# A nanobody against a rhodanese domain

A tryptophan sits in a loop of the target, a rhodanese domain-containing protein from Bacillota, where the first two complementarity-determining regions (CDRs) of a nanobody meet it.

Target sequence, possibly one domain of the protein: MNLFNLFRHPKPLENLSPQDISEKWNESPKPVILDVRTQMEYQSGHIEGAKSFPWGQEKEVASQYSADTPLILICKTGHRSQAAANTLLKLGFKKLSHLEGGMDRWKKEGFPTE

Starting binder: QVQLVETGGGLVQPGGSLRLSCTASGFTFDDYLDNWVRQAPGKGLEWLSGIFWDGSYTYYADSVKGRFTISRDNAKNTLYLQMNSLQPDDTAVYFCAKLDLSVPPYGGGELRVIWGQGTQVTVSS

Modelled complex:
Amino acid sequence: MNLFNLFRHPKPLENLSPQDISEKWNESPKPVILDVRTQMEYQSGHIEGAKSFPWGQEKEVASQYSADTPLILICKTGHRSQAAANTLLKLGFKKLSHLEGGMDRWKKEGFPTE
Amino acid sequence: QVQLVETGGGLVQPGGSLRLSCTASGFTFDDYLDNWVRQAPGKGLEWLSGIFWDGSYTYYADSVKGRFTISRDNAKNTLYLQMNSLQPDDTAVYFCAKLDLSVPPYGGGELRVIWGQGTQVTVSS
């Protein structure tokens, strides 16, 4: 595996803004949001309802969610969420999006954390 | 600017062990992934292992899992790769690489990587 391909933005991965995620959170059914930062980063503040699956735990994600489940991936800046998306695509997930700019952007634009 | 220097390469017999070091100097990123990558003669780059800036998680390619161990010494700003049970097909130039995770990848293709110059490992009788 080439290092550049590991973190490369995969073509099927949809980019979302913080506003896009906030709007989706107001819909039914609510989106499944996965935070792929470290556990310490997650506990220091995360998006409401996000579940912690640190990067490298994509097989655990696959054990808990069907491949048809739409997933929103969150990391600090966007790199780890792109890498997680690459792995989840190989595991058969089809409906992947991530927060472009990560939690840094989320916080900078004033969106709430829990 | 970050500069990376690898040391510890050399000639080793099959079944032997070697420890590579990568010392960083200059400005460092707040959030990064340290990596070992190798390039065998006539082949492309092969990612081997990675470790986060805080040592929280380590990752290995299947080809080296169980034989290689990545670690860090934060006081010395040094990344290590302990290589055991070396075989002739481990012969390669080994690079450390520091991946900047602190700057968003806007535009979907920008990946900032600082590379060392590499150290040769040769496994031969």

Numbering runs sequentially along each chain, without an antibody scheme. The tryptophan is target Trp55. Elsewhere, the binder's CDR3 follows the target from Lys76 to Gln82 and joins framework residues against its hydrophobic N-terminus. All structures and changes in binding described here are computed, not measured.

## Round 1: W53G/P105D

Binder Trp53 in CDR2 rests against target Glu41 and Arg80, and Pro105 in CDR3 against target Gly78, His79 and Gln82. With W53G/P105D in place, the binder is predicted to bind less well, and the starting design remains the running best. No reliable pose emerges to explain the loss.

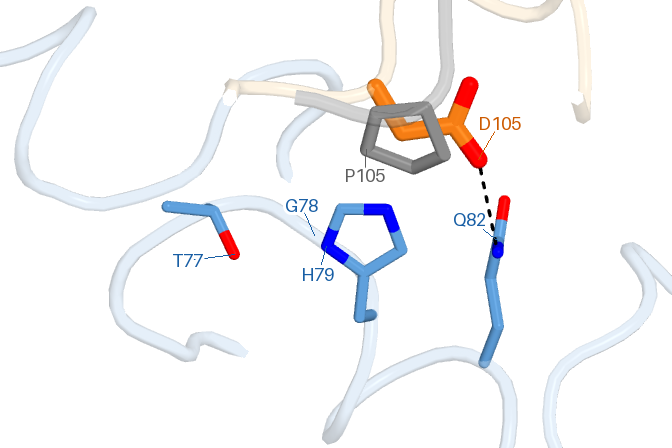
P105D is shown beside target Thr77, Gly78, His79 and Gln82, with the old side chain gray, the new one orange and target residues blue. Throughout, dashed lines are the polar contacts of just the one model drawn; the text goes by what most predictions agree on, which may be fewer bonds.

## Round 2: D100H/S102L

In CDR3, Asp100 only grazes target His79, and Ser102 brushes target Thr77 and Asp104. Variant D100H/S102L is modelled as strongly affinity-lowering and is dropped. Its placement is uncertain, and such faint original contacts do not account for the result.

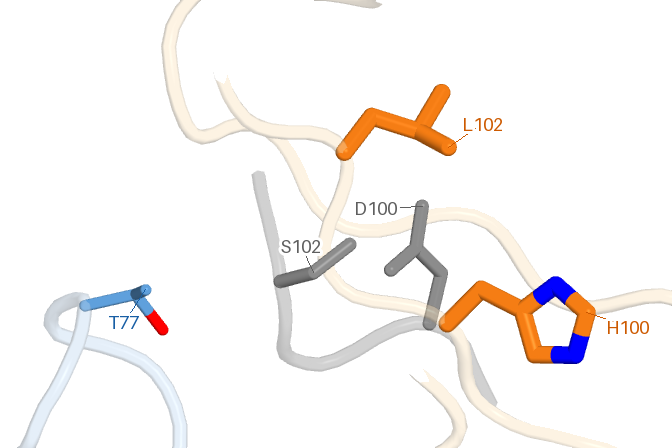
D100H/S102L appears near target Thr77, with the variant laid onto the earlier pose.

## Round 3: D100I/V103I

Binder Asp100 changes again, now with Val103, whose backbone hydrogen-bonds to target His79. The predicted outcome is a large loss of affinity, so the starting design stays. There is no dependable pose, but both replacements of Asp100 accompany steep losses, hinting that it supports the shape of CDR3.

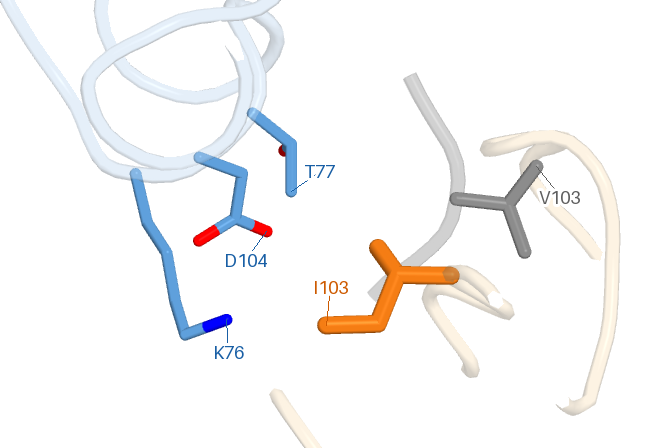
V103I is drawn with target Lys76, Thr77 and Asp104.

## Round 4: S56A/G108I

Ser56 in CDR2 skims target Thr38, while Gly108 in CDR3 has no lasting contact. With S56A/G108I, the binder is expected to bind about as well, and the running best is unchanged. Neither new residue engages the target steadily, which probably explains the tolerance, although binder Tyr106 loses touch with target Gly101.

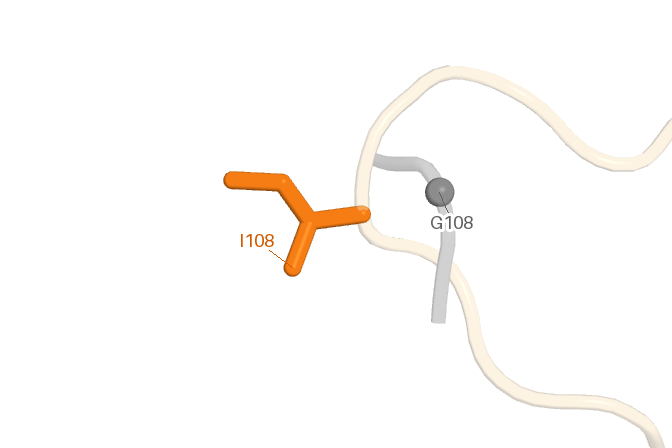
G108I is shown with the old binder laid onto the new pose and no target residue close enough to draw.

## Round 5: L33V/Y57F

Leu33 in CDR1 lies against target Phe7 and Trp55, and Tyr57 in CDR2 against target Thr38 and Pro54. The variant is computed to be roughly affinity-preserving and is not adopted.

Val33 has no steady contact, and Phe57 moves to target Trp55 and Gly56. Binder Tyr59 loses its hydrogen bond to the Trp55 backbone, while the backbone of binder Gly107 gains one to target Glu100. Gains and losses may cancel.

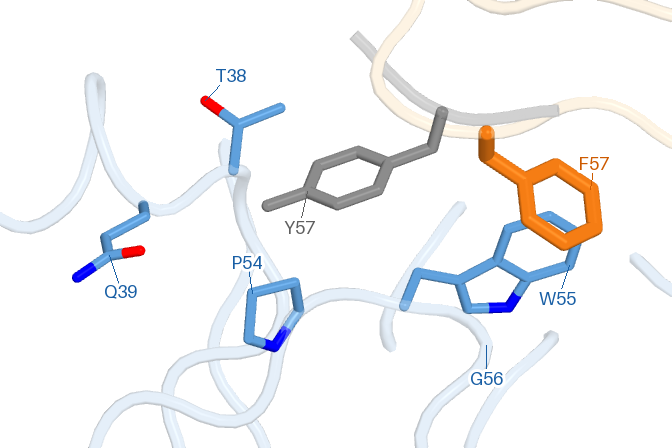
Y57F is seen among target Thr38, Gln39, Pro54, Trp55 and Gly56.

## Round 6: L99V/S102N

In CDR3, Leu99 meets target Phe7, and Ser102 scarcely reaches target Thr77 and Asp104. The prediction is a gain of affinity, and L99V/S102N becomes the running best.

Val99 contacts target Leu3, and Asn102 hydrogen-bonds to target Lys76. Binder Phe52 also picks up target Thr38, and binder Leu111 target His79. The compact valine may fit the N-terminal helix better, and the amide reaches farther than a serine hydroxyl, but the two effects are not separated here.

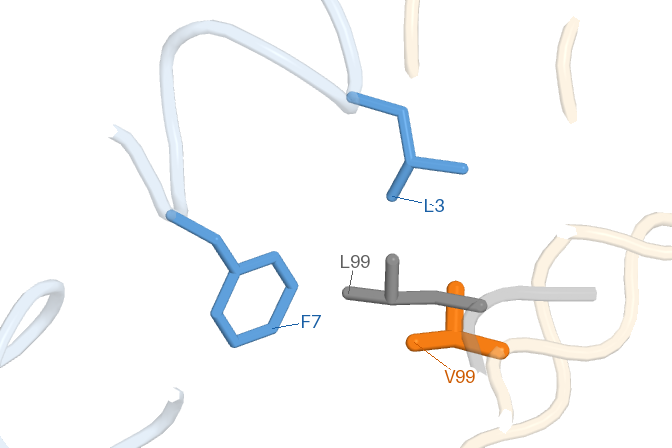
L99V is shown against target Leu3 and Phe7.

## Round 7: F52I/Y59F

In CDR2, Phe52 touches target Thr38, Trp55 and Arg80, while Tyr59 leans on that tryptophan and hydrogen-bonds to its backbone. With F52I/Y59F, binding is predicted to weaken, and the pair is discarded. Both new residues touch only Trp55. Losing the broad ring at 52, the hydroxyl at 59, or both is the likely cost.

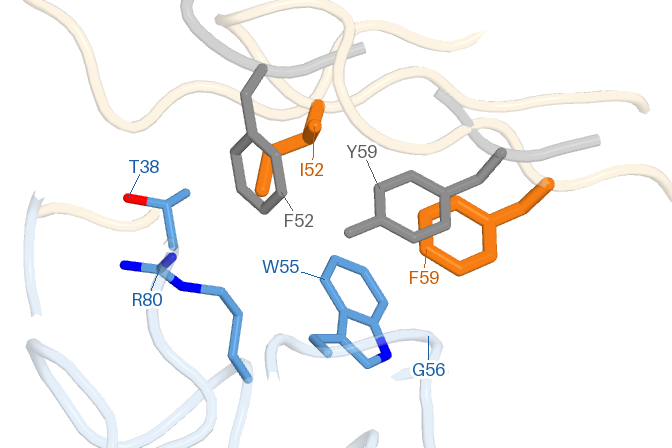
F52I/Y59F is drawn with target Thr38, Trp55, Gly56 and Arg80.

## Round 8: F52Y/P105T

Binder Phe52 starts from the same contacts, and Pro105 from target Gly78, His79 and Gln82. Variant F52Y/P105T is modelled as affinity-enhancing and becomes the running best.

Tyr52 gives up target Trp55 but keeps Thr38 and Arg80, adding a hydrogen bond to the arginine. Thr105 pairs backbone to backbone with target Thr77 and also hydrogen-bonds to the main chain of Thr77 and Gly101. Unlike proline, threonine offers a backbone NH and a hydroxyl. Together the new bonds plausibly outweigh a lost salt bridge between binder Asp31 and target Lys76.

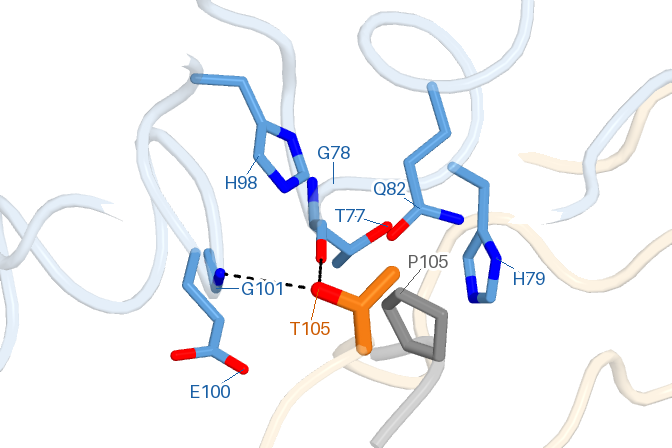
P105T is shown among target residues including Thr77, Gly78, His79 and Gly101.

## Round 9: Y52T/Y57F

Binder Tyr52 holds target Thr38 and Arg80. Binder Tyr57 rests on target Thr38 and Pro54 and hydrogen-bonds to the Gln39 backbone. A large loss of affinity is predicted, and the running best stands.

The pose shifts, both new residues settle on target Trp55, and binder Asp31 leaves target Lys76. The tyrosines may therefore help set the binder's orientation.

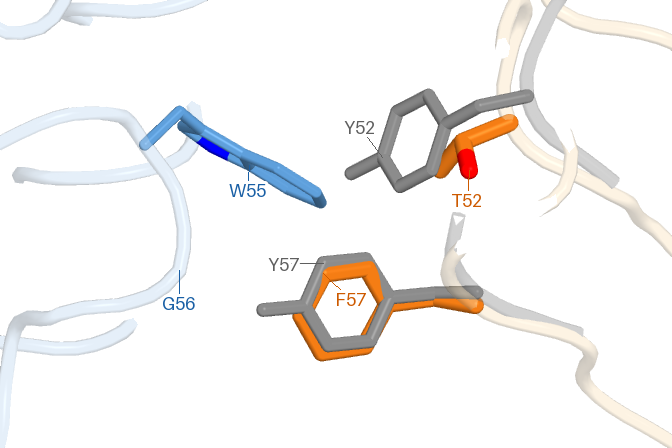
Y52T/Y57F appears beside target Trp55 and Gly56, with the old binder laid onto the new pose.

## Round 10: D31E/Y57H

Asp31 in CDR1 touches target Lys76 and lies near the like charge of Glu41, while binder Tyr57 spans target Thr38, Gln39 and Pro54. With D31E/Y57H, the binder is expected to bind far more weakly, and neither substitution is kept.

Glu31 forms a salt bridge with Lys76 but remains near Glu41, and His57 retains only Thr38. The bridge apparently cannot repay what the smaller ring gives up.

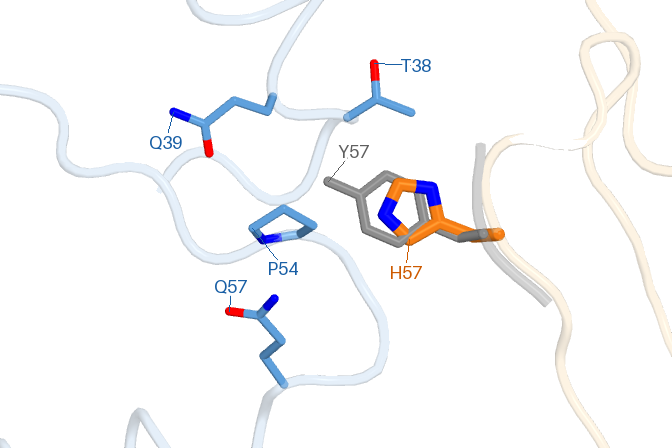
Y57H is drawn with target Thr38, Gln39, Pro54 and Gln57.

## Round 11: Y52F/N102S

Binder Tyr52 and Asn102, hydrogen-bonded to target Arg80 and Lys76 respectively, revert to their starting residues. The variant is computed to be affinity-lowering and is set aside. Both bonds vanish, and although binder Asp31 regains its salt bridge, the result suggests that at least one of them matters.

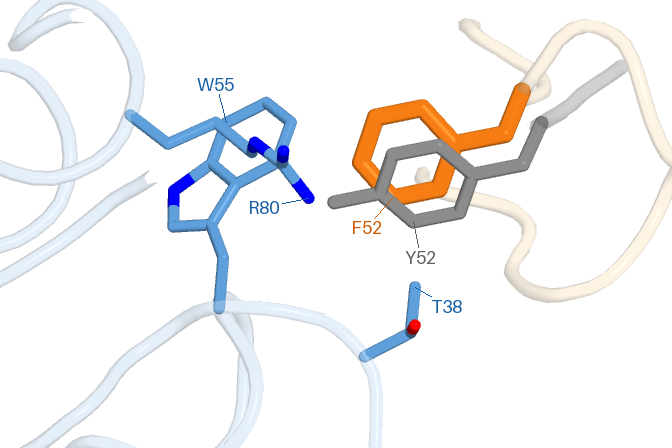
Y52F is shown with target Thr38, Trp55 and Arg80.

## Round 12: N102L/L111Y

In CDR3, Asn102 bonds to target Lys76, and Leu111 nestles among target Phe4, Phe7 and His79. The predicted outcome is a steep loss of affinity, leaving the running best in place.

Leu102 cannot make the side-chain bond. Tyr111 adds hydrogen bonds to the backbone of target Leu3 and Phe4, yet framework Trp47 loses its backbone bond to target Met1. The larger ring may disturb the seating of the target's N-terminus.

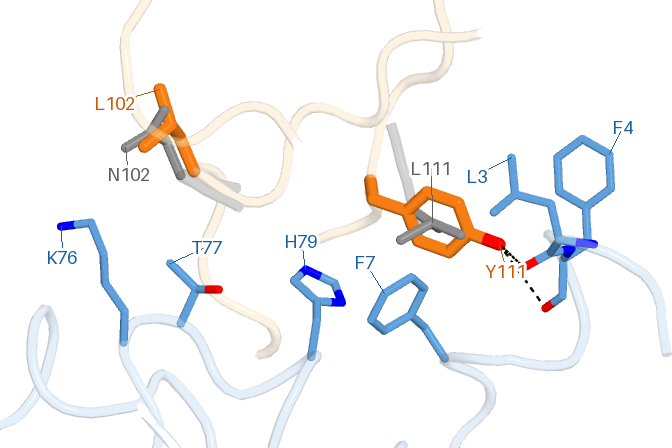
N102L/L111Y is seen with target Leu3, Phe4, Phe7, Lys76, Thr77 and His79.

## Round 13: Y52F/V99L

Binder Tyr52, bonded to target Arg80, now reverts alongside Val99, which touches target Leu3 and Phe7. With Y52F/V99L, much weaker binding is predicted, and the pair is dropped.

Phe52 lacks the bond, Leu99 touches only Phe7, and binder Trp47 loses contacts with target Met1, Asn2 and Leu6. Round 11 shares Y52F and costs less, suggesting that Val99 matters more than Asn102.

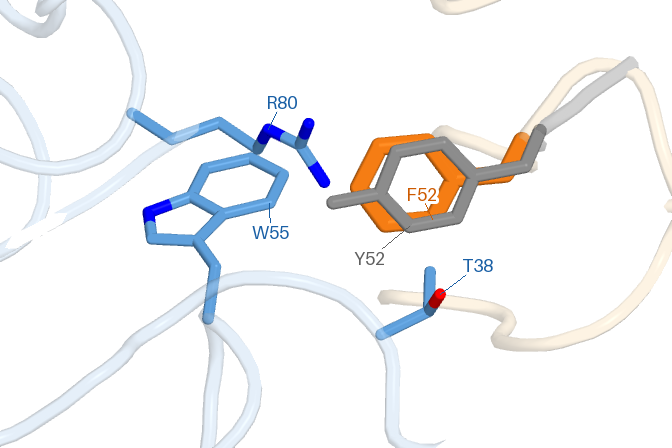
Y52F is drawn beside target Thr38, Trp55 and Arg80.

## Round 14: Y52S/Y57L

These CDR2 tyrosines together cover target Thr38, Gln39, Pro54 and Arg80. Variant Y52S/Y57L is modelled as sharply affinity-lowering and is not retained. Ser52 has no stable contact, and Leu57 keeps only Pro54. Both seem too short to reproduce the tyrosines' combination of packing and hydrogen bonding.

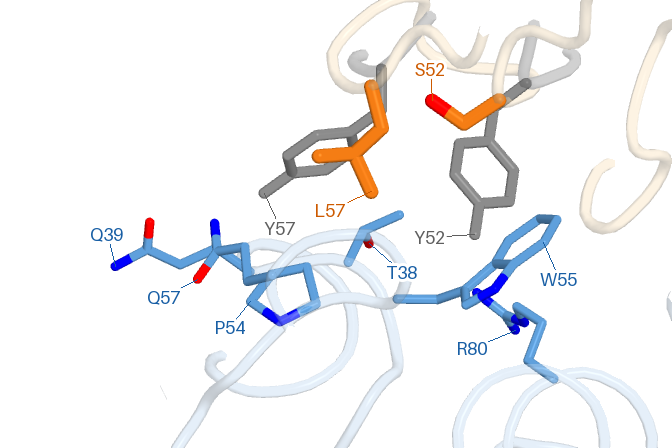
Y52S/Y57L is shown among target residues including Thr38, Gln39, Pro54 and Arg80.

## Round 15: L111M/V113L

In CDR3, Leu111 contacts target Phe4, Phe7 and His79, and Val113 contacts target Leu3 and Phe4. The prediction is a loss of affinity, so the running best holds. The new side chains keep the same partners, so the contacts leave the loss unexplained.

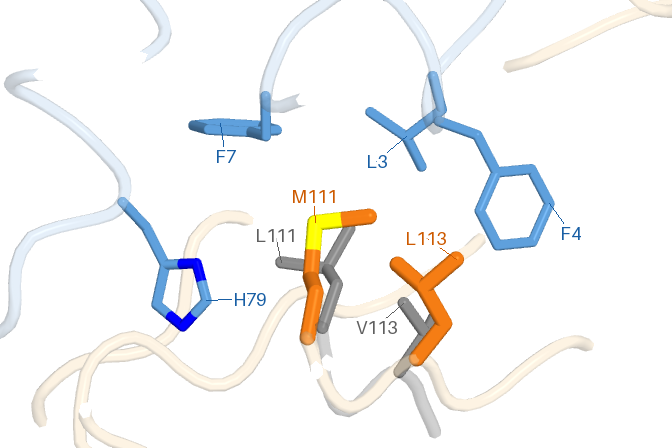
L111M/V113L appears against target Leu3, Phe4, Phe7 and His79.

## Round 16: N35W/T105Q

Asn35 in CDR1 grazes target Leu3, while binder Thr105 bonds to the backbone of target Thr77 and Gly101. With N35W/T105Q, the binder is expected to bind far less well, and the variant is discarded.

Trp35 reaches target Leu3, Leu6 and Phe7, but binder Trp47 loses its bond to target Met1. Gln105 trades one bond to Thr77 for one to target Gln82. Crowding by the indole is a possible cause.

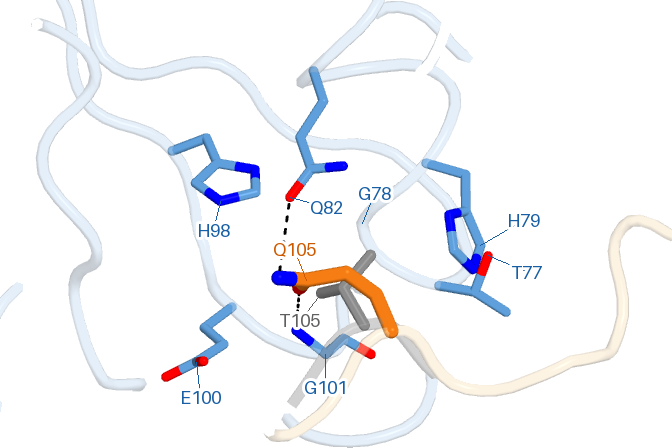
T105Q is drawn among target residues including Thr77, His79, Gln82 and Gly101.

## Round 17: N35F/L111I

Binder Asn35, at the edge of target Leu3, changes with Leu111, which meets target Phe4, Phe7 and His79. The variant is computed to be strongly affinity-lowering and is not kept.

Phe35 contacts target Met1 and Leu3, Ile111 loses Phe4, and binder Trp47 again loses its bond to Met1. That loss accompanies both aromatics at 35, suggesting limited room there.

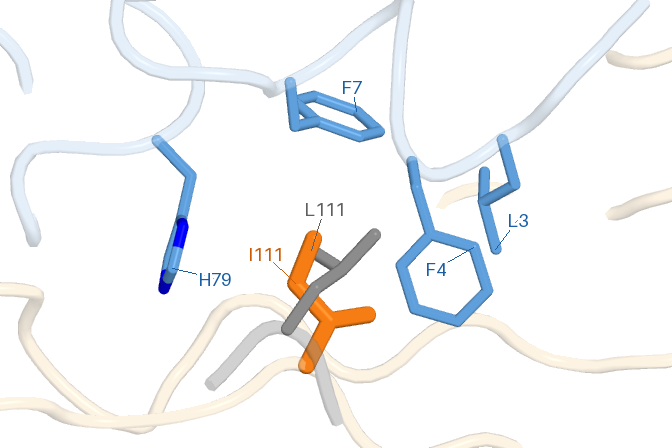
L111I is shown with target Leu3, Phe4, Phe7 and His79.

## What the target wants from a binder

The overall best is the round 8 design, carrying F52Y/L99V/S102N/P105T. It is predicted to bind far better than the start, with moderate confidence in the modelled interface.

Final binder: QVQLVETGGGLVQPGGSLRLSCTASGFTFDDYLDNWVRQAPGKGLEWLSGIYWDGSYTYYADSVKGRFTISRDNAKNTLYLQMNSLQPDDTAVYFCAKVDLNVPTYGGGELRVIWGQGTQVTVSS

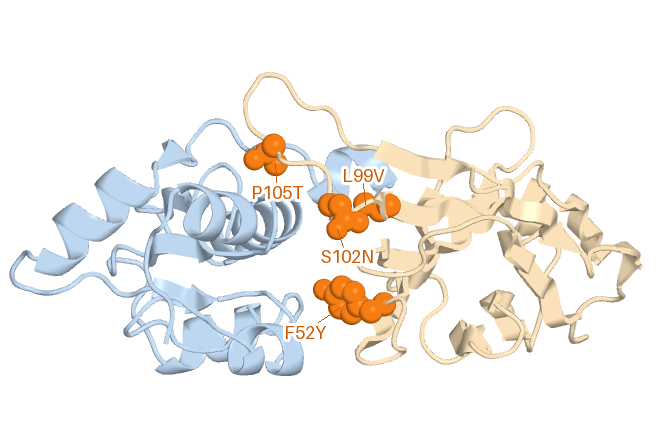
The final complex shows the target in pale blue, the binder in pale orange and the side chains changed from the start as orange spheres.

Because substitutions come in pairs, preferences at single positions are inferences. In CDR2, the predictions favor rings that also hydrogen-bond: Tyr52 for target Arg80, Tyr57 for the target's Gln39 backbone and, less certainly, Tyr59 for its Trp55 backbone. Phe57 is tolerated alongside L33V in the starting design, where the Gln39 bond is absent.

Along the target's Lys76 to His79 stretch, they favor small, neutral polar side chains, binder Asn102 and Thr105, with Asp100 left intact. Against target Leu3, Phe4 and Phe7, they favor closely fitted aliphatic residues, binder Val99, Leu111 and Val113. Framework Trp47 and Trp115 complete this patch but are never varied.

The predictions argue against shrinking the CDR2 aromatics, placing aspartate at binder position 105, or adding rings at 35 or 111. New contacts with the target's N-terminal helix appear to be a poor trade when they cost the backbone bond between binder Trp47 and target Met1.